Interviewer: The target is a surface-adhesin protein E-like domain-containing protein from Pseudomonadota.

Target sequence: MLCAVVLCVAAAAGGQPAAADGWFTLTGDRAETSKNLIEILPEPIGVDQRVLLDLRVSRDRERTSFRGQKYRSYYAKAVVDCTARRAWYLHLSYYAQPHWAGNVIAKEEYKEGEAEVRFKDMASEWSQRMVSAACKVRKLSG

Starting nanobody, numbered sequentially along the chain: QVQLVESGGGLVQVGGSLRLSCVVSGSDFSDNPFGWYRQAPGKRREMVADIFILGSTYYAGSVKGRFTISRDNAKKTSYLQMNNVKPEDTGVYYCRLGFFQPYWGQGTQVTVSS

This is the structural model for those sequences.
Amino acid sequence: MLCAVVLCVAAAAGGQPAAADGWFTLTGDRAETSKNLIEILPEPIGVDQRVLLDLRVSRDRERTSFRGQKYRSYYAKAVVDCTARRAWYLHLSYYAQPHWAGNVIAKEEYKEGEAEVRFKDMASEWSQRMVSAACKVRKLSG
Amino acid sequence: QVQLVESGGGLVQVGGSLRLSCVVSGSDFSDNPFGWYRQAPGKRREMVADIFILGSTYYAGSVKGRFTISRDNAKKTSYLQMNNVKPEDTGVYYCRLGFFQPYWGQGTQVTVSS
Repeated sequence: MLCAVVLCVAAAAGGQPAAADGWFTLTGDRAETSKNLIEILPEPIGVDQRVLLDLRVSRDRERTSFRGQKYRSYYAKAVVDCTARRAWYLHLSYYAQPHWAGNVIAKEEYKEGEAEVRFKDMASEWSQRMVSAACKVRKLSG
Repeated sequence: QVQLVESGGGLVQVGGSLRLSCVVSGSDFSDNPFGWYRQAPGKRREMVADIFILGSTYYAGSVKGRFTISRDNAKKTSYLQMNNVKPEDTGVYYCRLGFFQPYWGQGTQVTVSS
């Protein structure tokens, strides 16, 4: 087996090896600003039975946050509960343009249990694939 | 110009305690999450503890129950209280301000001796 441990962890995250900047594309295409793009950092930090995960999302059109903030893309820190297989936003930084271009236009914070990570209006269950990827990386990193 | 200055590192005996401080200048400390990270020789930098804007805290499994992160927004300072230290806690400790485009301190050495 020629797969290094890092490459196997990246493959276990359900896609292509991590890009040069370390972000792993769960779905979407970095060359395309008109489509949904979800990327994660494949080395989440294990905390108890939960995983902290860096997540960034670019949406195919303008969306509205829980607090009424219009946005096109965001960077987030999330906590993943691997037992319950649910993920919760903790911190989000919003952008008016796709692919995190420009300045942060708003920040929101939530307690675990308040804002579940769901990618509304996407055709697949990408939140569950994200949970699976995060929880596999936690298991491998101990 | 944003600066993060760590202090409080040094030599500590196994089972002992040490308190690290990180003072931030030139930034909106209260509007950013804060964290402590560490790097042992030959290993990747790893998260130790995060404290979010609203005060929620998260710890690496290896330090939970022994280390405590706190923040004092009025002093623009974050603290890492390290109790019952182990040899595995040896490394350079870095403070971090923010997530996506974080600011990092220069690091402070912690050495746990038996």

Designer: All structures and outcomes here are model predictions, untested by experiment.

Interviewer: The first mutant is D31N in the binder's CDR1, where D31's backbone hydrogen-bonds to target K107. Is it predicted to bind more tightly than the start?

Designer: Yes, and it becomes the best design so far. N31 makes the same backbone bond, so the contacts don't explain the gain.

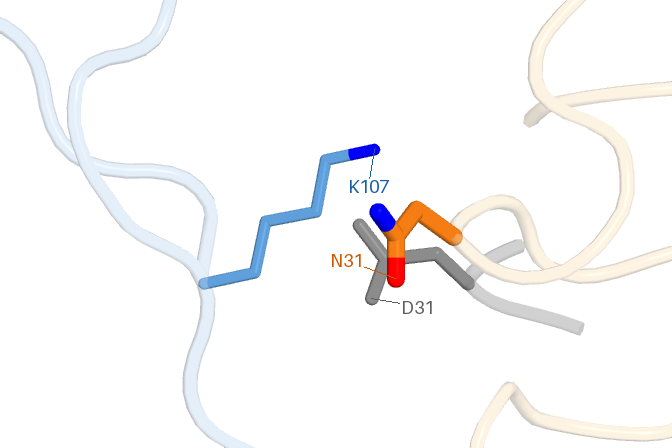
D31N beside target K107, with the old side chain gray, the new orange and target residues blue. Only one of the repeated predictions is pictured each time, with dashes for its possible hydrogen bonds; the text counts only contacts that most of the models share.

Interviewer: Will D50R, F52L, Y59L and F99R strengthen predicted binding? Binder F52 lies against target K77, L90, H91 and E109, and F99 against Y75, K77 and H91. D50 and Y59 only graze the target.

Designer: No, it is far weaker, with no reliable pose. Trading aromatic packing for positive charge near target K77 may be responsible.

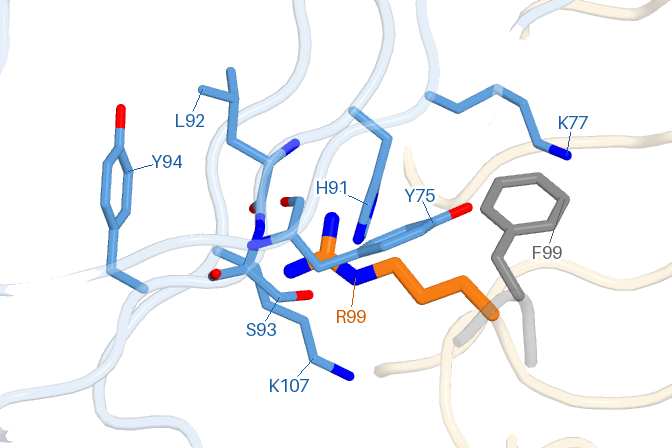
F99R overlaid on the earlier pose, near target Y75, K77 and H91.

Interviewer: Would skipping N32E, L54Y, S56G and F100H mean missing a better binder? Binder N32 hydrogen-bonds to target K107, L54 contacts E109, and S56 has no steady partner. F100 rests against W23, R56, Y75, Y95 and W100.

Designer: Yes, predicted binding improves, and all four carry forward. Binder E32 forms a salt bridge with target K107, Y54 adds packing on K111, and H100 hydrogen-bonds to R56 and Y95. Histidine plausibly suits this aromatic yet polar patch, though no edit is isolated.

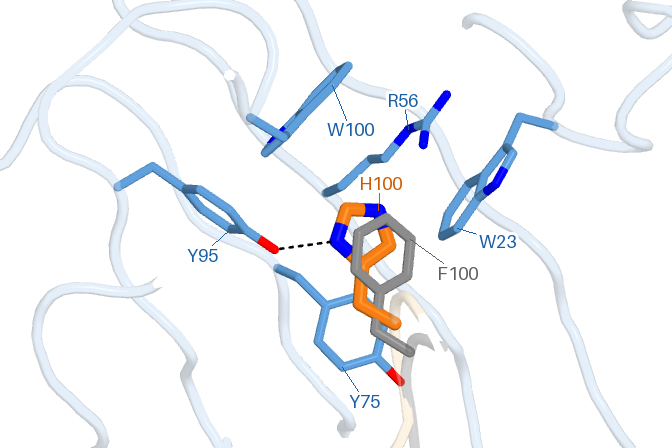
F100H among target W23, R56, Y75, Y95 and W100.

Interviewer: Do Y54W, Y58R and Y59L push predicted affinity up or down? Binder Y54 contacts target E109 and K111. Y58 packs against L52, V79 and L90 and hydrogen-bonds to E112, while Y59 has no steady contact.

Designer: Sharply down, in a different pose. Binder W54 sits against target G46, R50, V51 and L52, and R58 finds no lasting partner. Arginine probably suits tyrosine's hydrophobic patch poorly.

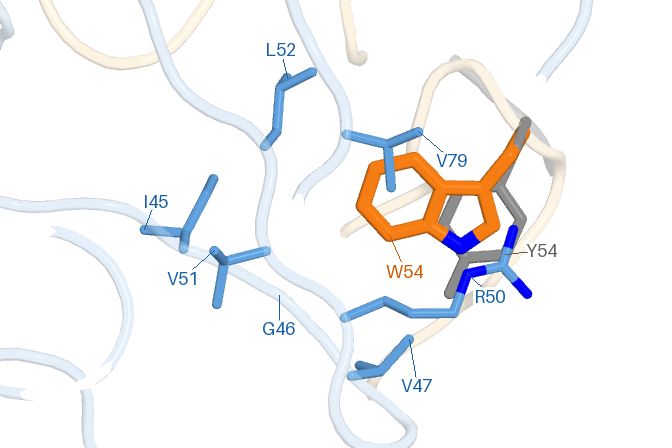
Y54W near target G46, R50, V51 and L52, with the old binder overlaid on the new pose.

Interviewer: How would you classify P33T, I53P and Y54L? Binder P33 touches target H91, while I53 and Y54 pack against E109 and bond to it through their backbones.

Designer: Enhancing, by prediction, making this the best design so far. The pose shifts: binder T33 loses contact, P53 meets target H91 and K107, and L54 lies along K107 to E109. The E32 salt bridge goes, but binder S30 and N31's side chain bond to K107, and N31 reaches V104. The loops may simply fit better this way.

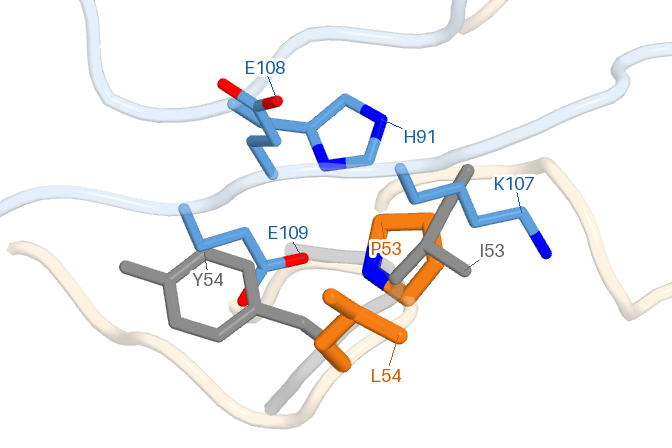
Y54L and I53P near target H91 and K107 to E109, with the old binder overlaid on the new pose.

Interviewer: Do D50S, L54F, G55F and G98S enhance predicted affinity? Binder D50 now pairs with target K77, L54 and G55 make backbone bonds to E109, and G98 brushes Y75.

Designer: No, it is greatly diminished, so we retain the previous design. Binder F54 keeps its backbone bond, but F55 makes none and S50 loses the salt bridge. Y58's bond to target E112 also disappears. These polar losses likely matter.

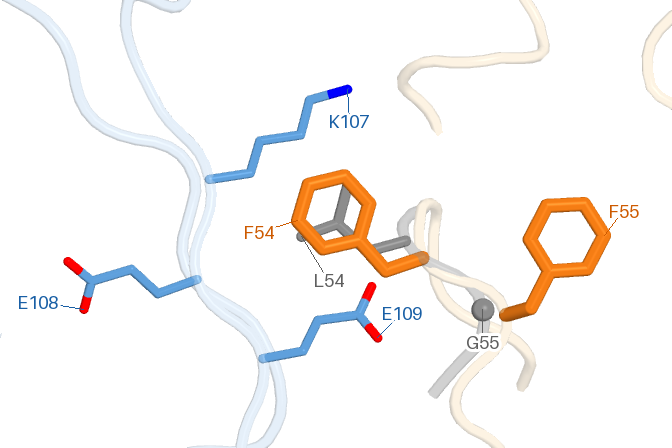
L54F and G55F beside target K107, E108 and E109.

Interviewer: Does the mutant with Y58F, G98T, F99G and H100G bind more tightly? Binder Y58 bonds to target E112, G98 and F99 touch Y75, and H100 bonds to W23, R56 and Y95.

Designer: No, predicted binding is weaker. Binder F58 keeps the hydrophobic packing but lacks the hydroxyl for target E112. T98 gains a bond to K77, which apparently cannot offset losing that hydroxyl and both CDR3 rings.

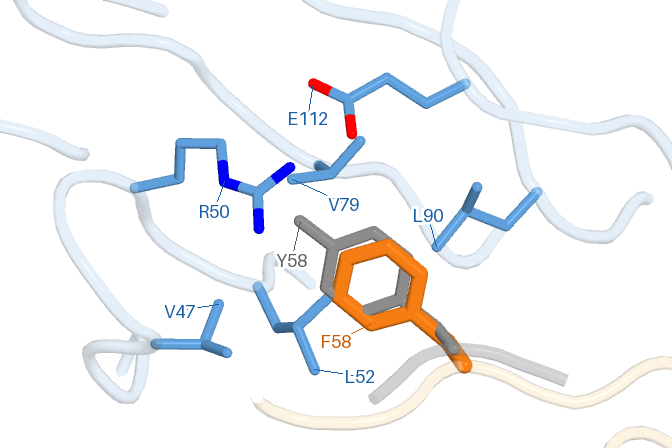
Y58F near target V47, L52, V79, L90 and E112.

Interviewer: Will G55E, Y58K, H100Y and P102T engage the target more strongly? Binder G55, Y58 and H100 all make hydrogen bonds, and P102 rests on target L41.

Designer: No, far less strongly in the model, which finds no convincing pose. Possibly binder E55 repels target E109, while K58 cannot replace the ring's packing.

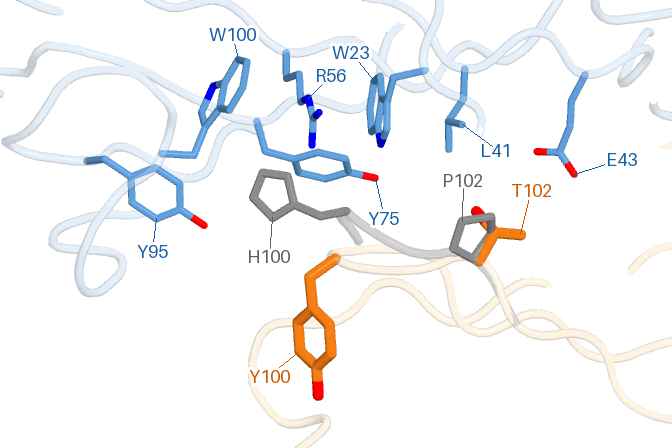
H100Y and P102T overlaid on the earlier pose, near target W23, L41, R56 and Y95.

Interviewer: Would skipping F52Y, P53L, G55S and Y58M cost us a better binder? These CDR2 positions contact target H91, K107, E109 and L90, among others.

Designer: No, predicted binding declines steeply and the pose is uncertain. Altering so much of this closely fitted loop may disrupt it, but I can't single out an edit.

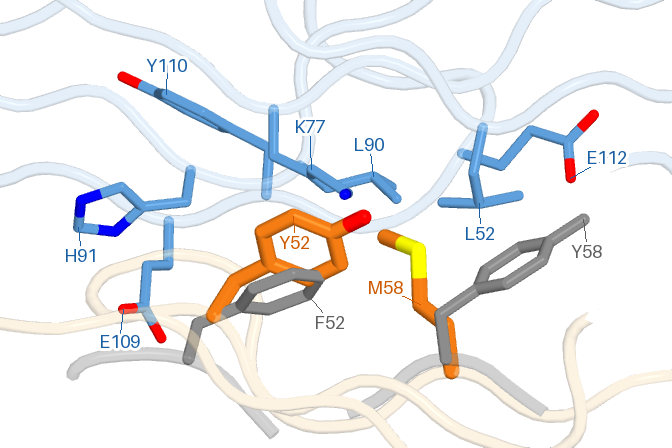
Y58M and F52Y overlaid on the earlier pose, near target L52, L90, H91 and E112.

Interviewer: Which way do D50E, P53E and R96S move affinity? Binder D50 pairs with target K77, and P53 touches H91 and K107. R96 forms salt bridges with E43 and D54, though it lies near positive K77.

Designer: Down, as modelled, with a shifted pose. Binder E53 gains a salt bridge to target K107, but those at positions 50 and 96 vanish, probably the greater cost.

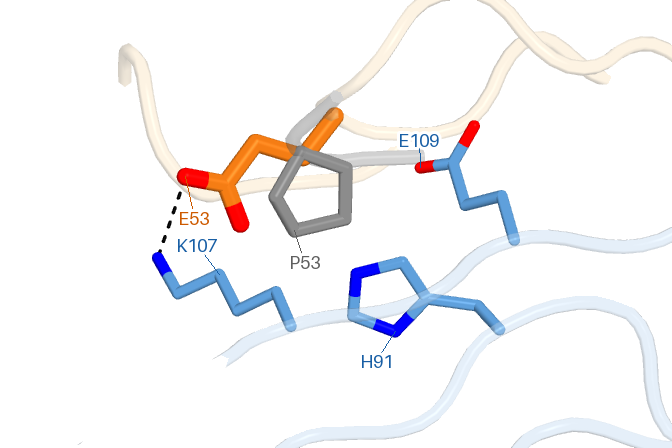
P53E beside target H91, K107 and E109.

Interviewer: Is Q101G enhancing, neutral or detrimental? Binder Q101 has no steady target contact.

Designer: Detrimental, by prediction. Neighboring binder H100 loses its bonds to target W23 and R56 and its packing on Y75. Glycine may loosen CDR3, so even a residue without contacts can matter.

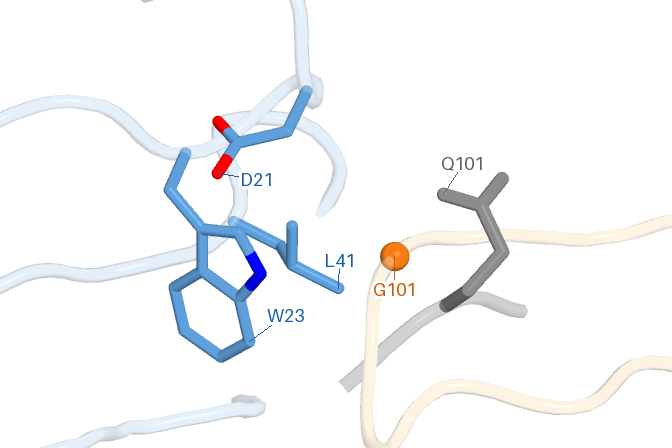
Q101G near target D21, W23 and L41.

Interviewer: Do S30G, N31T and G55D enhance affinity? Binder S30 and N31 bond to target K107, N31 also touches V104, and G55 bonds to E109.

Designer: No, predicted affinity is diminished. All those contacts fade, and binder H100 swaps its bonds to target R56 and Y95 for one to Y75. Aspartate is probably unwelcome beside negative E109.

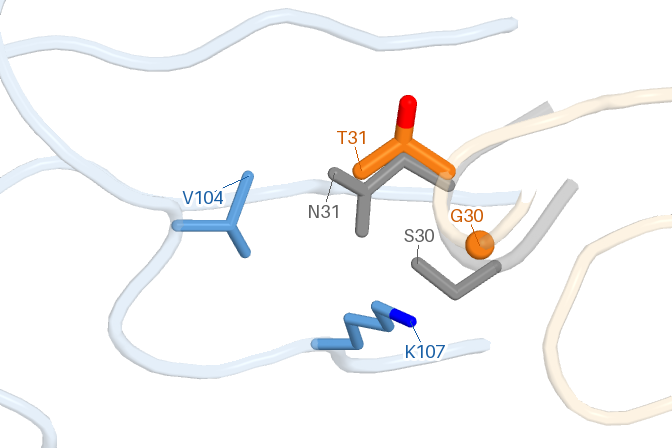
N31T and S30G near target V104 and K107.

Interviewer: Do S30G, P53K and G55K give tighter binding? Binder S30 and P53 contact target K107, and G55 contacts E109.

Designer: No, predicted binding is much weaker, and the pose shifts. Binder K53 reaches target E109 and E32 pairs with K107 again, but G30, N31 and K55 lose their bonds. Even positive charge at 55 finds no partner, suggesting glycine's small size or flexibility matters.

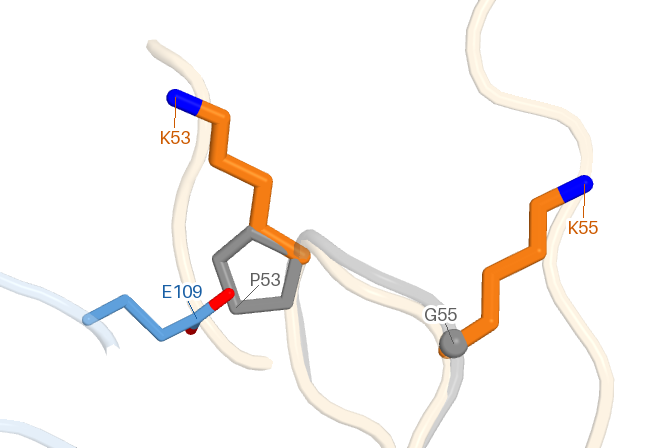
P53K and G55K near target E109, with the old binder overlaid on the new pose.

Interviewer: Will S30N, N31G, F52W and F99A strengthen engagement? Binder S30 and N31 hold target K107, F52 touches K77, L90, H91 and E109, and F99 touches Y75.

Designer: No, it is predicted to weaken. Both K107 bonds go, binder A99 only skims the target, and W52 misses K77. Y58 also loses its bond to target E112, perhaps displaced by the larger ring.

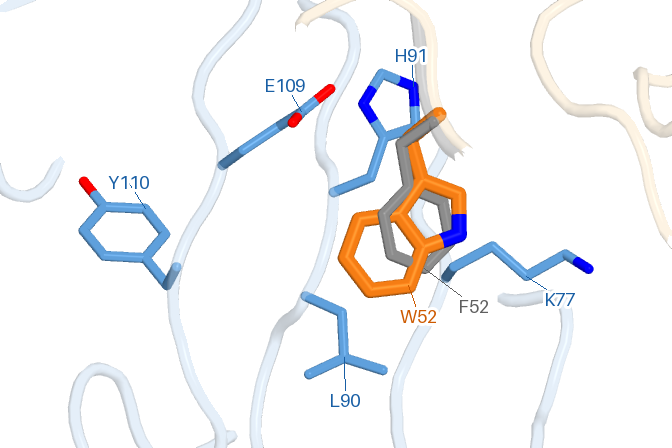
F52W among target K77, L90, H91, E109 and Y110.

Interviewer: Would skipping D50E, P53A and R96G mean missing an improvement? Binder D50 pairs with target K77, P53 touches H91 and K107, and R96 pairs with E43 and D54.

Designer: No, predicted binding falls sharply. Binder E50 keeps its salt bridge this time, but A53 loses target H91, G96 has no partner, and H100 loses R56 and W100. Both mutants lacking R96 fare worse, suggesting its charge helps, though each also alters positions 50 and 53.

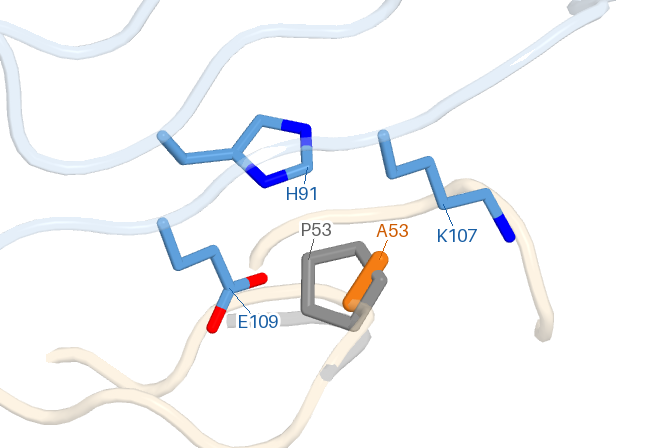
P53A beside target H91, K107 and E109.

Interviewer: Which design is best overall?

Designer: The fifth mutant, carrying D31N, N32E, P33T, I53P, S56G and F100H, with leucine restored at 54. It is predicted to bind far better than the start, in a confident pose.

Final sequence: QVQLVESGGGLVQVGGSLRLSCVVSGSDFSNETFGWYRQAPGKRREMVADIFPLGGTYYAGSVKGRFTISRDNAKKTSYLQMNNVKPEDTGVYYCRLGFHQPYWGQGTQVTVSS

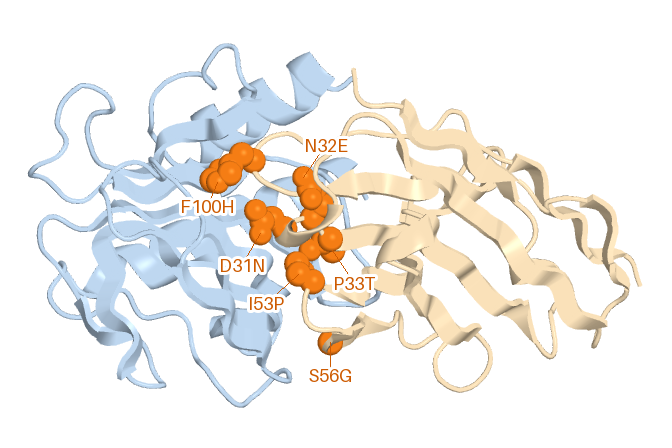
The final complex, with the target pale blue, the binder pale orange and changed side chains as orange spheres.

Interviewer: What does this target want from a binder?

Designer: The predictions favor a closely fitted CDR2: F52 against target L90 and H91, compact P53, and backbone bonds to E109 from positions 54 to 56. Binder Y58 supplies a ring for the hydrophobic patch and a hydroxyl for target E112.

They also favor binder D50 opposite target K77, R96 opposite E43 and D54, and small polar S30 and N31 by K107. In CDR3, aromatic F99 covers target Y75, and H100 combines packing with hydrogen bonds.

They disfavor replacing binder G55 or Y58, stripping CDR3 of its rings or arginine, and putting glycine at 101. Only D31N and Q101G appear alone, so the other preferences are inferred from combined edits.